The target was an HTH deoR-type domain-containing protein from the Patescibacteria group, possibly represented here by a single domain.

Target sequence: MDKEYLIQLTRNLYYLTLLFPKKEPLRYKIRELADEILAEIVSEPNSKEEILKKLEILDSFFEIVKTQNWVSQEDILLLQAEYSKVKENLTSFSNEPKVNDFLNERQKKILEVLREKEKVQVWEIKKIFPEVSKRTLRRDFEKFVRQDLIERLGEGNSTFYKMK

Starting minibinder sequence: SEKEKVDRLAKEILKAFEEELRKARKEDLSKKEFLRRMRRFLKSQLRDVMENGGLTDRGLRAIAGFFLQLRRYVAEIVLLQ

The two are predicted to dock like this:
């Protein structure tokens, strides 16, 4: 997680909570919780469990804020989405499988081909998508490797990819 | 399905975003004015989806993630100038 991003997110949360009524206890509870989340992430703790718990509590506080008309609903929804991104970054360091949420139709078909063929090279997929450059297809395969969906075997012109 | 609704709305939002971006680029706006205009536009579009899009809470959170990507792109345009 980018430390500067998290600091700026926390600043944005402080700014938004200034719109809460003066002396509103939830302003301070939300800020305190956001501060703790920031501090724990930057300290690189051994356990993510406490951070994930605090993120869920923070999301619940945002649900309360939505009912109060203190701030715009879209601002709260966007803030919730930013903290959801923080949560996703924490869990991406676990071996949990990632669902194909951001895959386009080409990428889904590539994975389908890999399920049917034990292993493939880029040129085999190029035959299926002749209009797509080899560079683009290599980028697709590298994305799948980063997401732990497939593994790379070999190097250079002998590189194969297979489903994990 | 909810995912199909989200994808359709995202495509419509992208078209509207590109049109607004084109209009804003034709104006002689400062970096600050450009950021404010584009962020205001994105917030109005999100409000519209929240009120009229027929999405569940899960769908709304997904479309909000898409809006964050567009907001980041606006910031990147400013940094490149």
């Amino acid at each position: 997680m980018d430390k500067e991003y998290l600091i700026q997110l926390t600043r944005n949360l402080y700014y938004l909570t200034l719109l809460f009524p003066k002396k509103e206890p939830l302003r301070y509870k939300i800020r305190e919780l956001a501060d703790e989340i920031l501090a724990e992430i930057v300290s690189e703790p051994n356990s993510k469990e406490e951070i994930l718990k605090k993120l869920e509590i923070l999301d619940s506080f945002f649900e309360i804020v939505k009912t109060q008309n203190w701030v715009s609903q879209e601002d709260i929804l966007l803030l919730q989405a930013e903290y959801s991104k923080v949560k996703e970054n924490l869990t991406s360091f676990s071996n949990e499988p990632k669902v194909n949420d951001f895959l386009n139709e080409r990428q889904k078909k590539i994975l389908e081909v890999l399920r049917e063929k034990e292993k493939v090279q880029v040129w085999e997929i190029k035959k299926i998508f002749p209009e797509v450059s080899k560079r683009t297809l290599r980028r697709d395969f590298e994305k799948f490797v980063r997401q732990d969906l497939i593994e790379r075997l070999g190097e250079g012109n002998s590189t194969f990819y297979k489903m994990k | 399905s909810e995912k199909e609704k989200v994808d359709r709305l995202a495509k419509e939002i992208l078209k509207a975003f590109e049109e607004e971006l084109r209009k804003a680029r034709k104006e002689d706006l400062s970096k600050k004015e450009f950021l404010r205009r584009m962020r205001r536009f994105l917030k109005s579009q999100l409000r519209d989806v929240m009120e009229n899009g027929g999405l569940t809470d899960r769908g709304l959170r997904a479309i909000a993630g898409f809006f964050l990507q567009l907001r980041r792109y606006v910031a990147e345009i400013v940094l490149l100038q």

All structures and binding effects described here were predicted by computation, and none was measured.

The first candidate, L46F, was predicted to weaken binding. Leu46, in the binder's second helix, lay against the target's Glu74, Leu77 and Leu78, and phenylalanine reached the same residues. Nearby, however, binder Lys43 lost its salt bridge to target Asp75, and binder Arg47 no longer rested on Glu74. Although binder Arg61 gained a hydrogen bond to target Ser84, the bulkier ring seemed to disturb its neighbours without finding new partners. The starting sequence remained the working design.

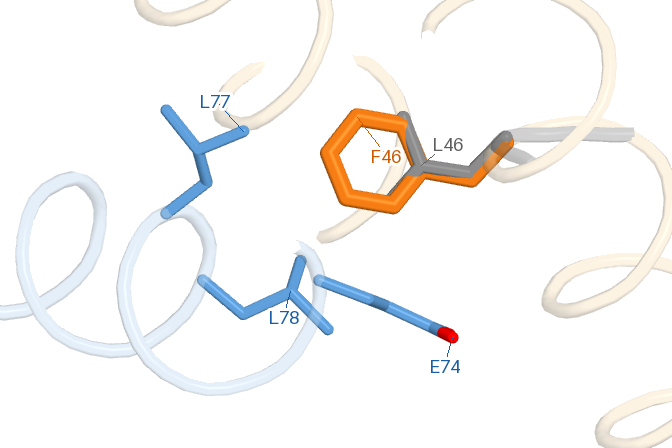
The L46F change beside target Glu74, Leu77 and Leu78, with the old side chain in gray, the new one in orange and target residues in blue. These views use one predicted model apiece and draw its polar contacts as dashes; a bond that most other predictions lack is treated as absent in the text.

Q69R, in the binder's third helix, was predicted to be harmless but brought no advantage. The glutamine had no consistent partner, whereas the longer arginine lay against Phe102 in a target loop, as did binder Phe66 in this candidate. These added contacts were evidently insufficient, and the change was set aside.

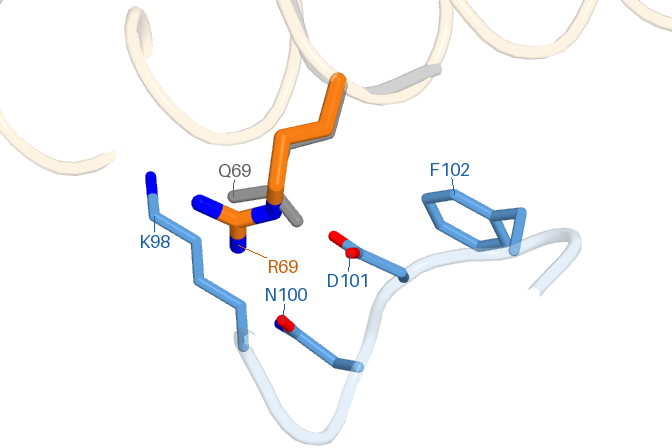
The Q69R change with target Lys98, Asn100, Asp101 and Phe102.

A candidate combining M50L, R61K and F67V left predicted binding about the same. In the binder's second helix, Met50 had touched target Gln73, Glu74 and Leu77, of which leucine kept only Gln73. In the third, Lys61 preserved the arginine's salt bridges to target Asp59 and Glu63, along with its proximity to the like-charged Lys66. Val67 settled against target Leu78, which phenylalanine had only grazed, while binder Leu68 lost that contact and the binder's placement altered. Gains and losses may have cancelled, and this set was not adopted.

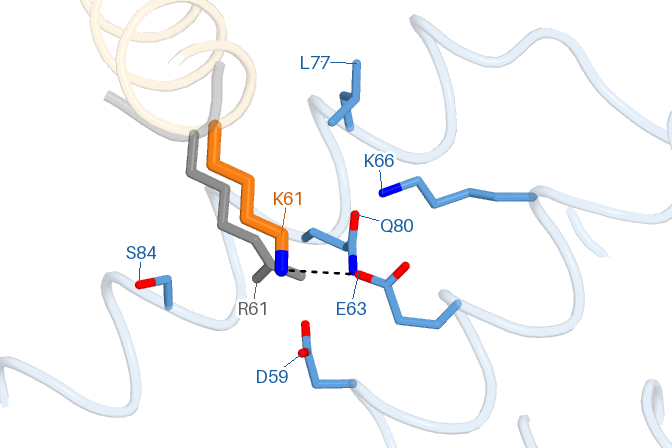
The R61K change with target Asp59, Glu63, Lys66, Leu77, Gln80 and Ser84.

Together, F67V, Q69R and R72D were predicted to strengthen binding. Val67 again took over contact with target Leu78 from binder Leu68. Arg69 lay against target Phe102, as did binder Phe66, and formed a salt bridge with target Glu96. At binder position 72, an arginine close to the target's positive Lys85 gave way to an aspartate that paired with it. Turning repulsion into attraction was a plausible source of the gain, but R72D was not tested alone, so the credit belonged to the combination. All three changes entered the working design.

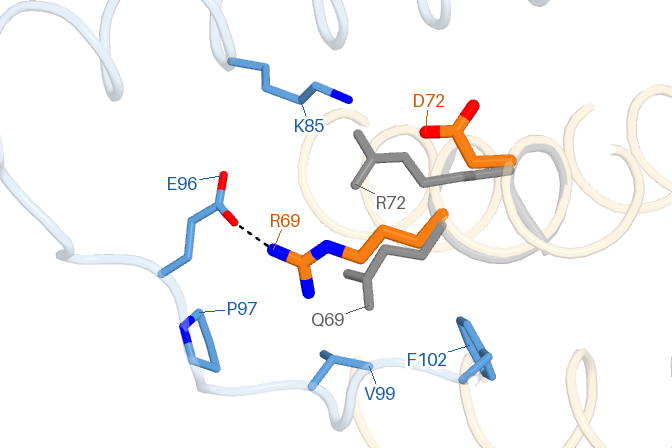
The Q69R and R72D changes with target Lys85, Glu96, Pro97, Val99 and Phe102.

Predicted binding was essentially unaffected by Y73W. Tyr73, in the binder's third helix, contacted target Phe102, Leu103 and Gln147, and hydrogen-bonded to the last. Tryptophan kept its hold on Phe102 and Gln147 but gave up Leu103 and the hydrogen bond. Binder Leu46 and Leu80 also lost touch with target Leu77 and Leu111, respectively. The larger ring may have compensated for these losses, but the working design retained tyrosine.

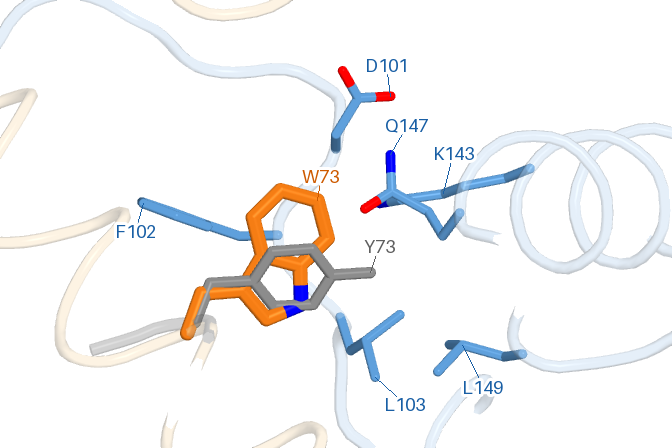
The Y73W change with target Asp101, Phe102, Leu103, Lys143, Gln147 and Leu149.

The combination of F66L, L68H and Y73F, all in the third helix, was predicted to be severely harmful. Binder Phe66 had covered target Val99 and Phe102, whereas leucine merely brushed Asp101. His68 kept the leucine's contacts with target Ala81 and Glu82, though with a more polar side chain. Phe73 touched only target Gln147 and had no hydroxyl with which to bond to it. Since tryptophan had dispensed with that bond at no evident cost, the withdrawal of positions 66 and 73 from Phe102 seemed a likelier cause. No single change could be blamed, and all were discarded.

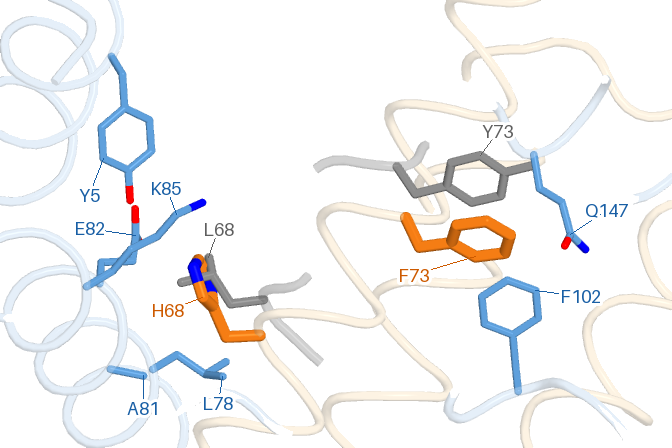
The Y73F and L68H changes with target Tyr5, Leu78, Ala81, Glu82, Lys85, Phe102 and Gln147.

Shortening a neighbouring side chain with L70V was predicted to be harmless. Valine, like leucine, reached target Phe102, suggesting that a smaller hydrophobic group sufficed here. Elsewhere, binder Arg25 lost its hydrogen bond to the backbone of target Asp148, and binder Leu46 and Leu80 parted from target Leu77 and Leu111. With no net gain, Leu70 stayed.

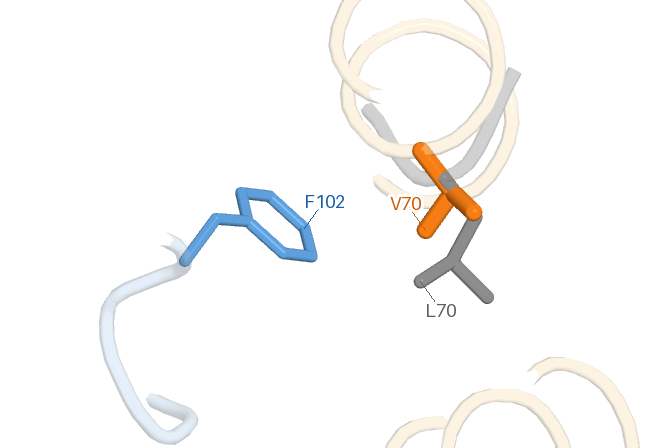
The L70V change next to target Phe102.

Made alone on the working design, M50L was predicted to be helpful. Methionine now touched target Gln73 and Leu77, and leucine added Glu74. Binder Arg61 gained contact with target Gln80, binder Arg69 exchanged target Glu96 for Asp101 as its salt-bridge partner, and binder Gln81 formed a backbone hydrogen bond with target Arg115. The branched, less flexible leucine may have seated the second helix better. That benefit apparently depended on context, since M50L had earlier been part of a neutral combination. This time it was carried forward.

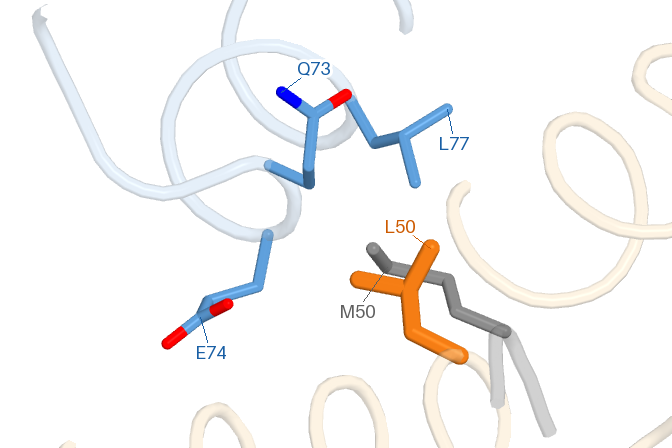
The M50L change with target Gln73, Glu74 and Leu77.

D57N, near the start of the binder's third helix, was predicted to strengthen binding. The aspartate had formed a salt bridge with target Lys66 but also sat close to the negative Glu63. Asparagine, similar in size but uncharged, hydrogen-bonded to both. An amide can donate and accept hydrogen bonds, which probably suited these oppositely charged partners better than a carboxylate did. Asn57 joined the working design.

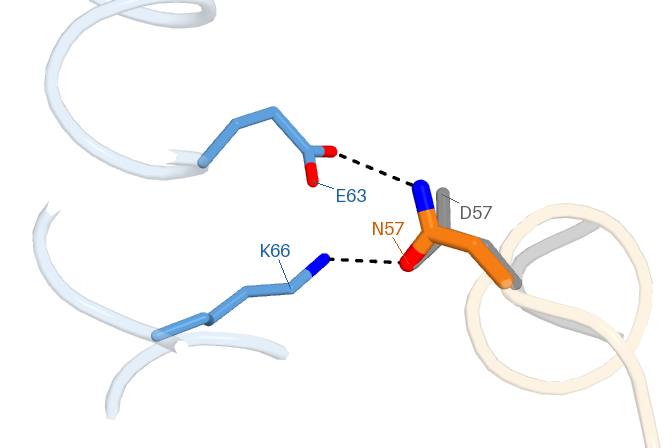
The D57N change with target Glu63 and Lys66.

The candidate carrying D72S was predicted to bind about as well as the working design. Serine made only marginal contact with target Lys85, and the salt bridge disappeared. That pairing therefore seemed dispensable: if binder position 72 had contributed to the earlier gain, removing the arginine may have mattered more than adding an acid. Asp72 was kept.

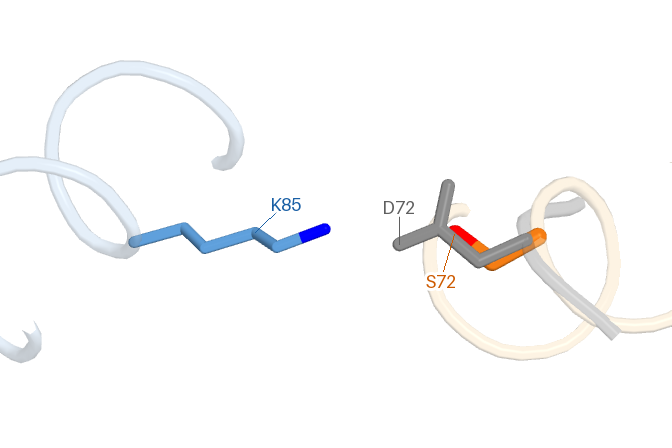
The D72S change beside target Lys85.

With N57L, binding was predicted to weaken sharply. Leucine rested against target Glu63 but could not reproduce the asparagine's hydrogen bonds to Glu63 and Lys66. Because leucine is also uncharged, the advantage of asparagine over aspartate was unlikely to reflect charge removal alone. The site appeared to need a polar partner, and Asn57 remained.

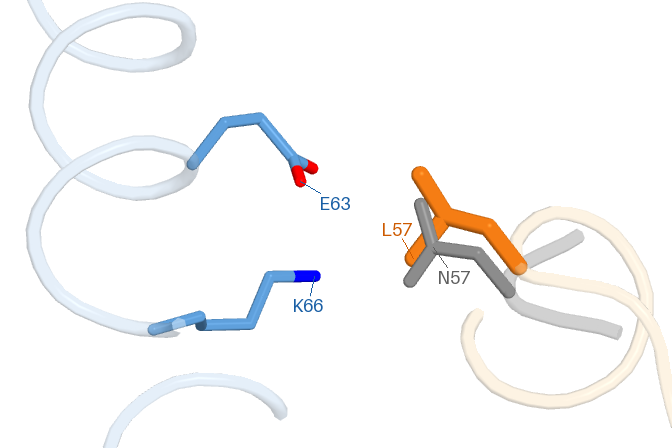
The N57L change with target Glu63 and Lys66.

At the binder's C-terminus, Q81N was predicted to be harmless. The glutamine had only skimmed target Arg115, Leu149, Met163 and Lys164, and the shorter asparagine retained just a faint contact with Lys164. Such loose contacts probably contributed little, and the working design was left as it was.

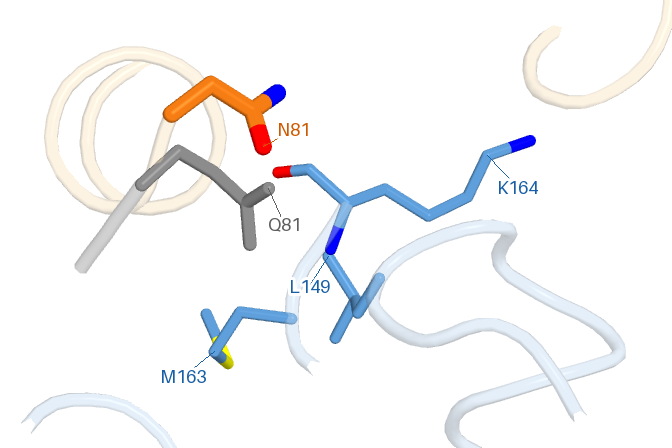
The Q81N change with target Leu149, Met163 and Lys164.

L21Q, in the binder's first helix, made no appreciable difference to predicted binding. Leucine had lain against target Gln147, whereas glutamine only grazed Gln147 and Leu149. Binder Tyr73 also lost its packing against Gln147, while binder Leu14 gained contact with target Phe102. The exchange may have balanced out, and Leu21 was retained.

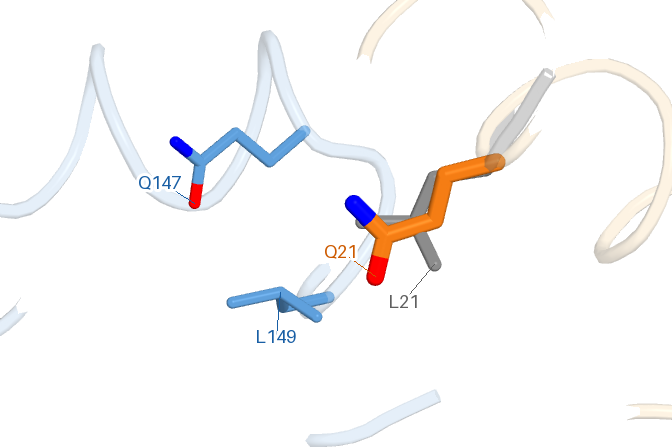
The L21Q change with target Gln147 and Leu149.

A charge reversal one turn along that helix, R25E, was predicted to be neutral. Arginine had rested on target Asp148 and hydrogen-bonded to its backbone, while glutamate found no lasting partner. The binder moved, and its Arg22, Arg69 and Tyr73 lost their respective contacts with target Asp148, Asp101 and Leu103. The contacts did not explain why these losses cost so little. The change was not adopted.

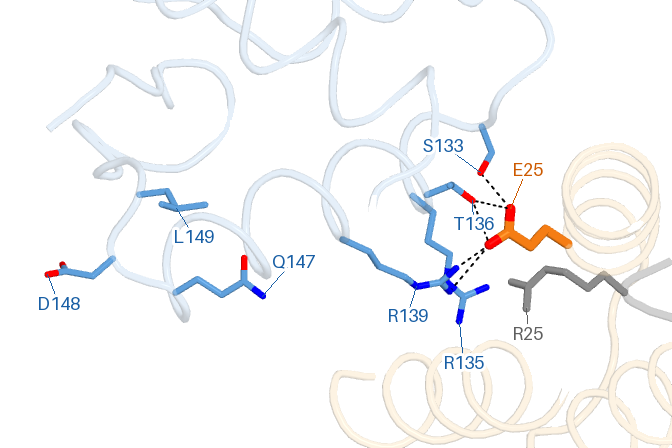
The R25E change with target Ser133, Arg135, Thr136, Arg139, Gln147, Asp148 and Leu149.

I77E, late in the third helix, was predicted to leave binding much as it was. Isoleucine had made a hydrophobic contact with target Leu149, but glutamate engaged nothing consistently. The binder again repositioned, with its Arg22 and Arg25 releasing target Asp148 and its Tyr73 leaving target Leu103. This edge of the interface seemed tolerant of rearrangement, and Ile77 stayed.

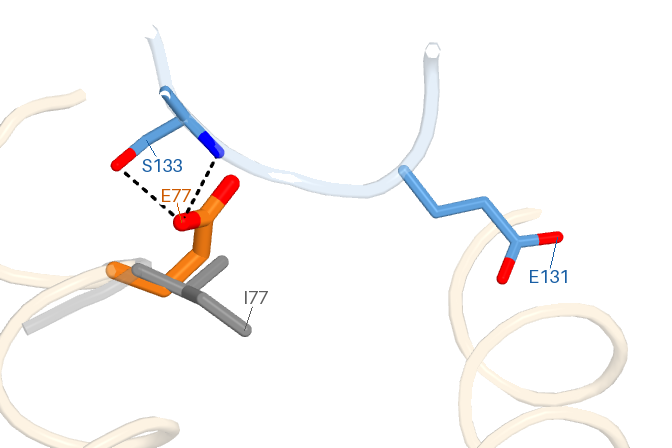
The I77E change with target Glu131 and Ser133.

The best design overall carried M50L, D57N, F67V, Q69R and R72D. It was predicted to bind far more strongly than the starting sequence, and its interface was modelled with confidence.

Final sequence: SEKEKVDRLAKEILKAFEEELRKARKEDLSKKEFLRRMRRFLKSQLRDVLENGGLTNRGLRAIAGFVLRLRDYVAEIVLLQ

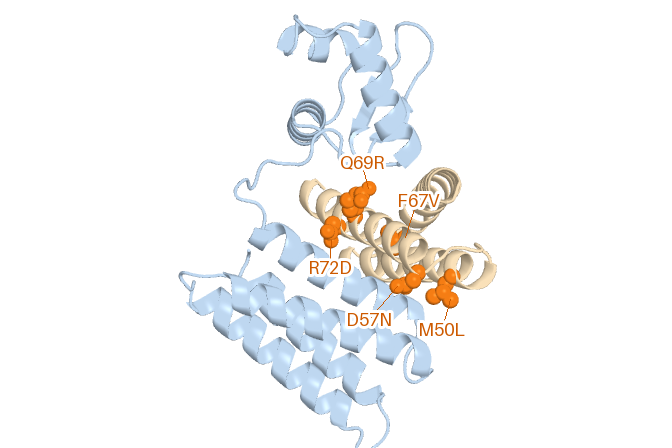
The final complex, with the target in pale blue, the binder in pale orange and side chains that differ from the start as orange spheres.

Taken together, the predictions favored aliphatic side chains against the target helix bearing Leu77, Leu78 and Ala81, supplied by binder Leu46, Leu50, Leu60, Ala64, Val67 and Leu68. Around this patch, binder Lys43, Arg47, Arg61 and Arg71 met the target's acidic Asp75, Glu74, Asp59 and Glu63, and Glu82, although their individual worth was not established. The clearest preference was for a neutral, hydrogen-bonding amide at binder position 57, facing target Glu63 and Lys66. The predictions also favored keeping target Phe102 covered by binder Phe66, Arg69, a leucine or valine at 70 and a tyrosine or tryptophan at 73. Opposite target Lys85, aspartate and serine served equally at position 72, while binder positions 21, 25, 77 and 81 tolerated the polar replacements tried. The features to avoid, by these predictions, were a bulky ring at position 46, a hydrophobic residue at 57, combined changes that uncovered Phe102 and, more tentatively, a positive charge at 72.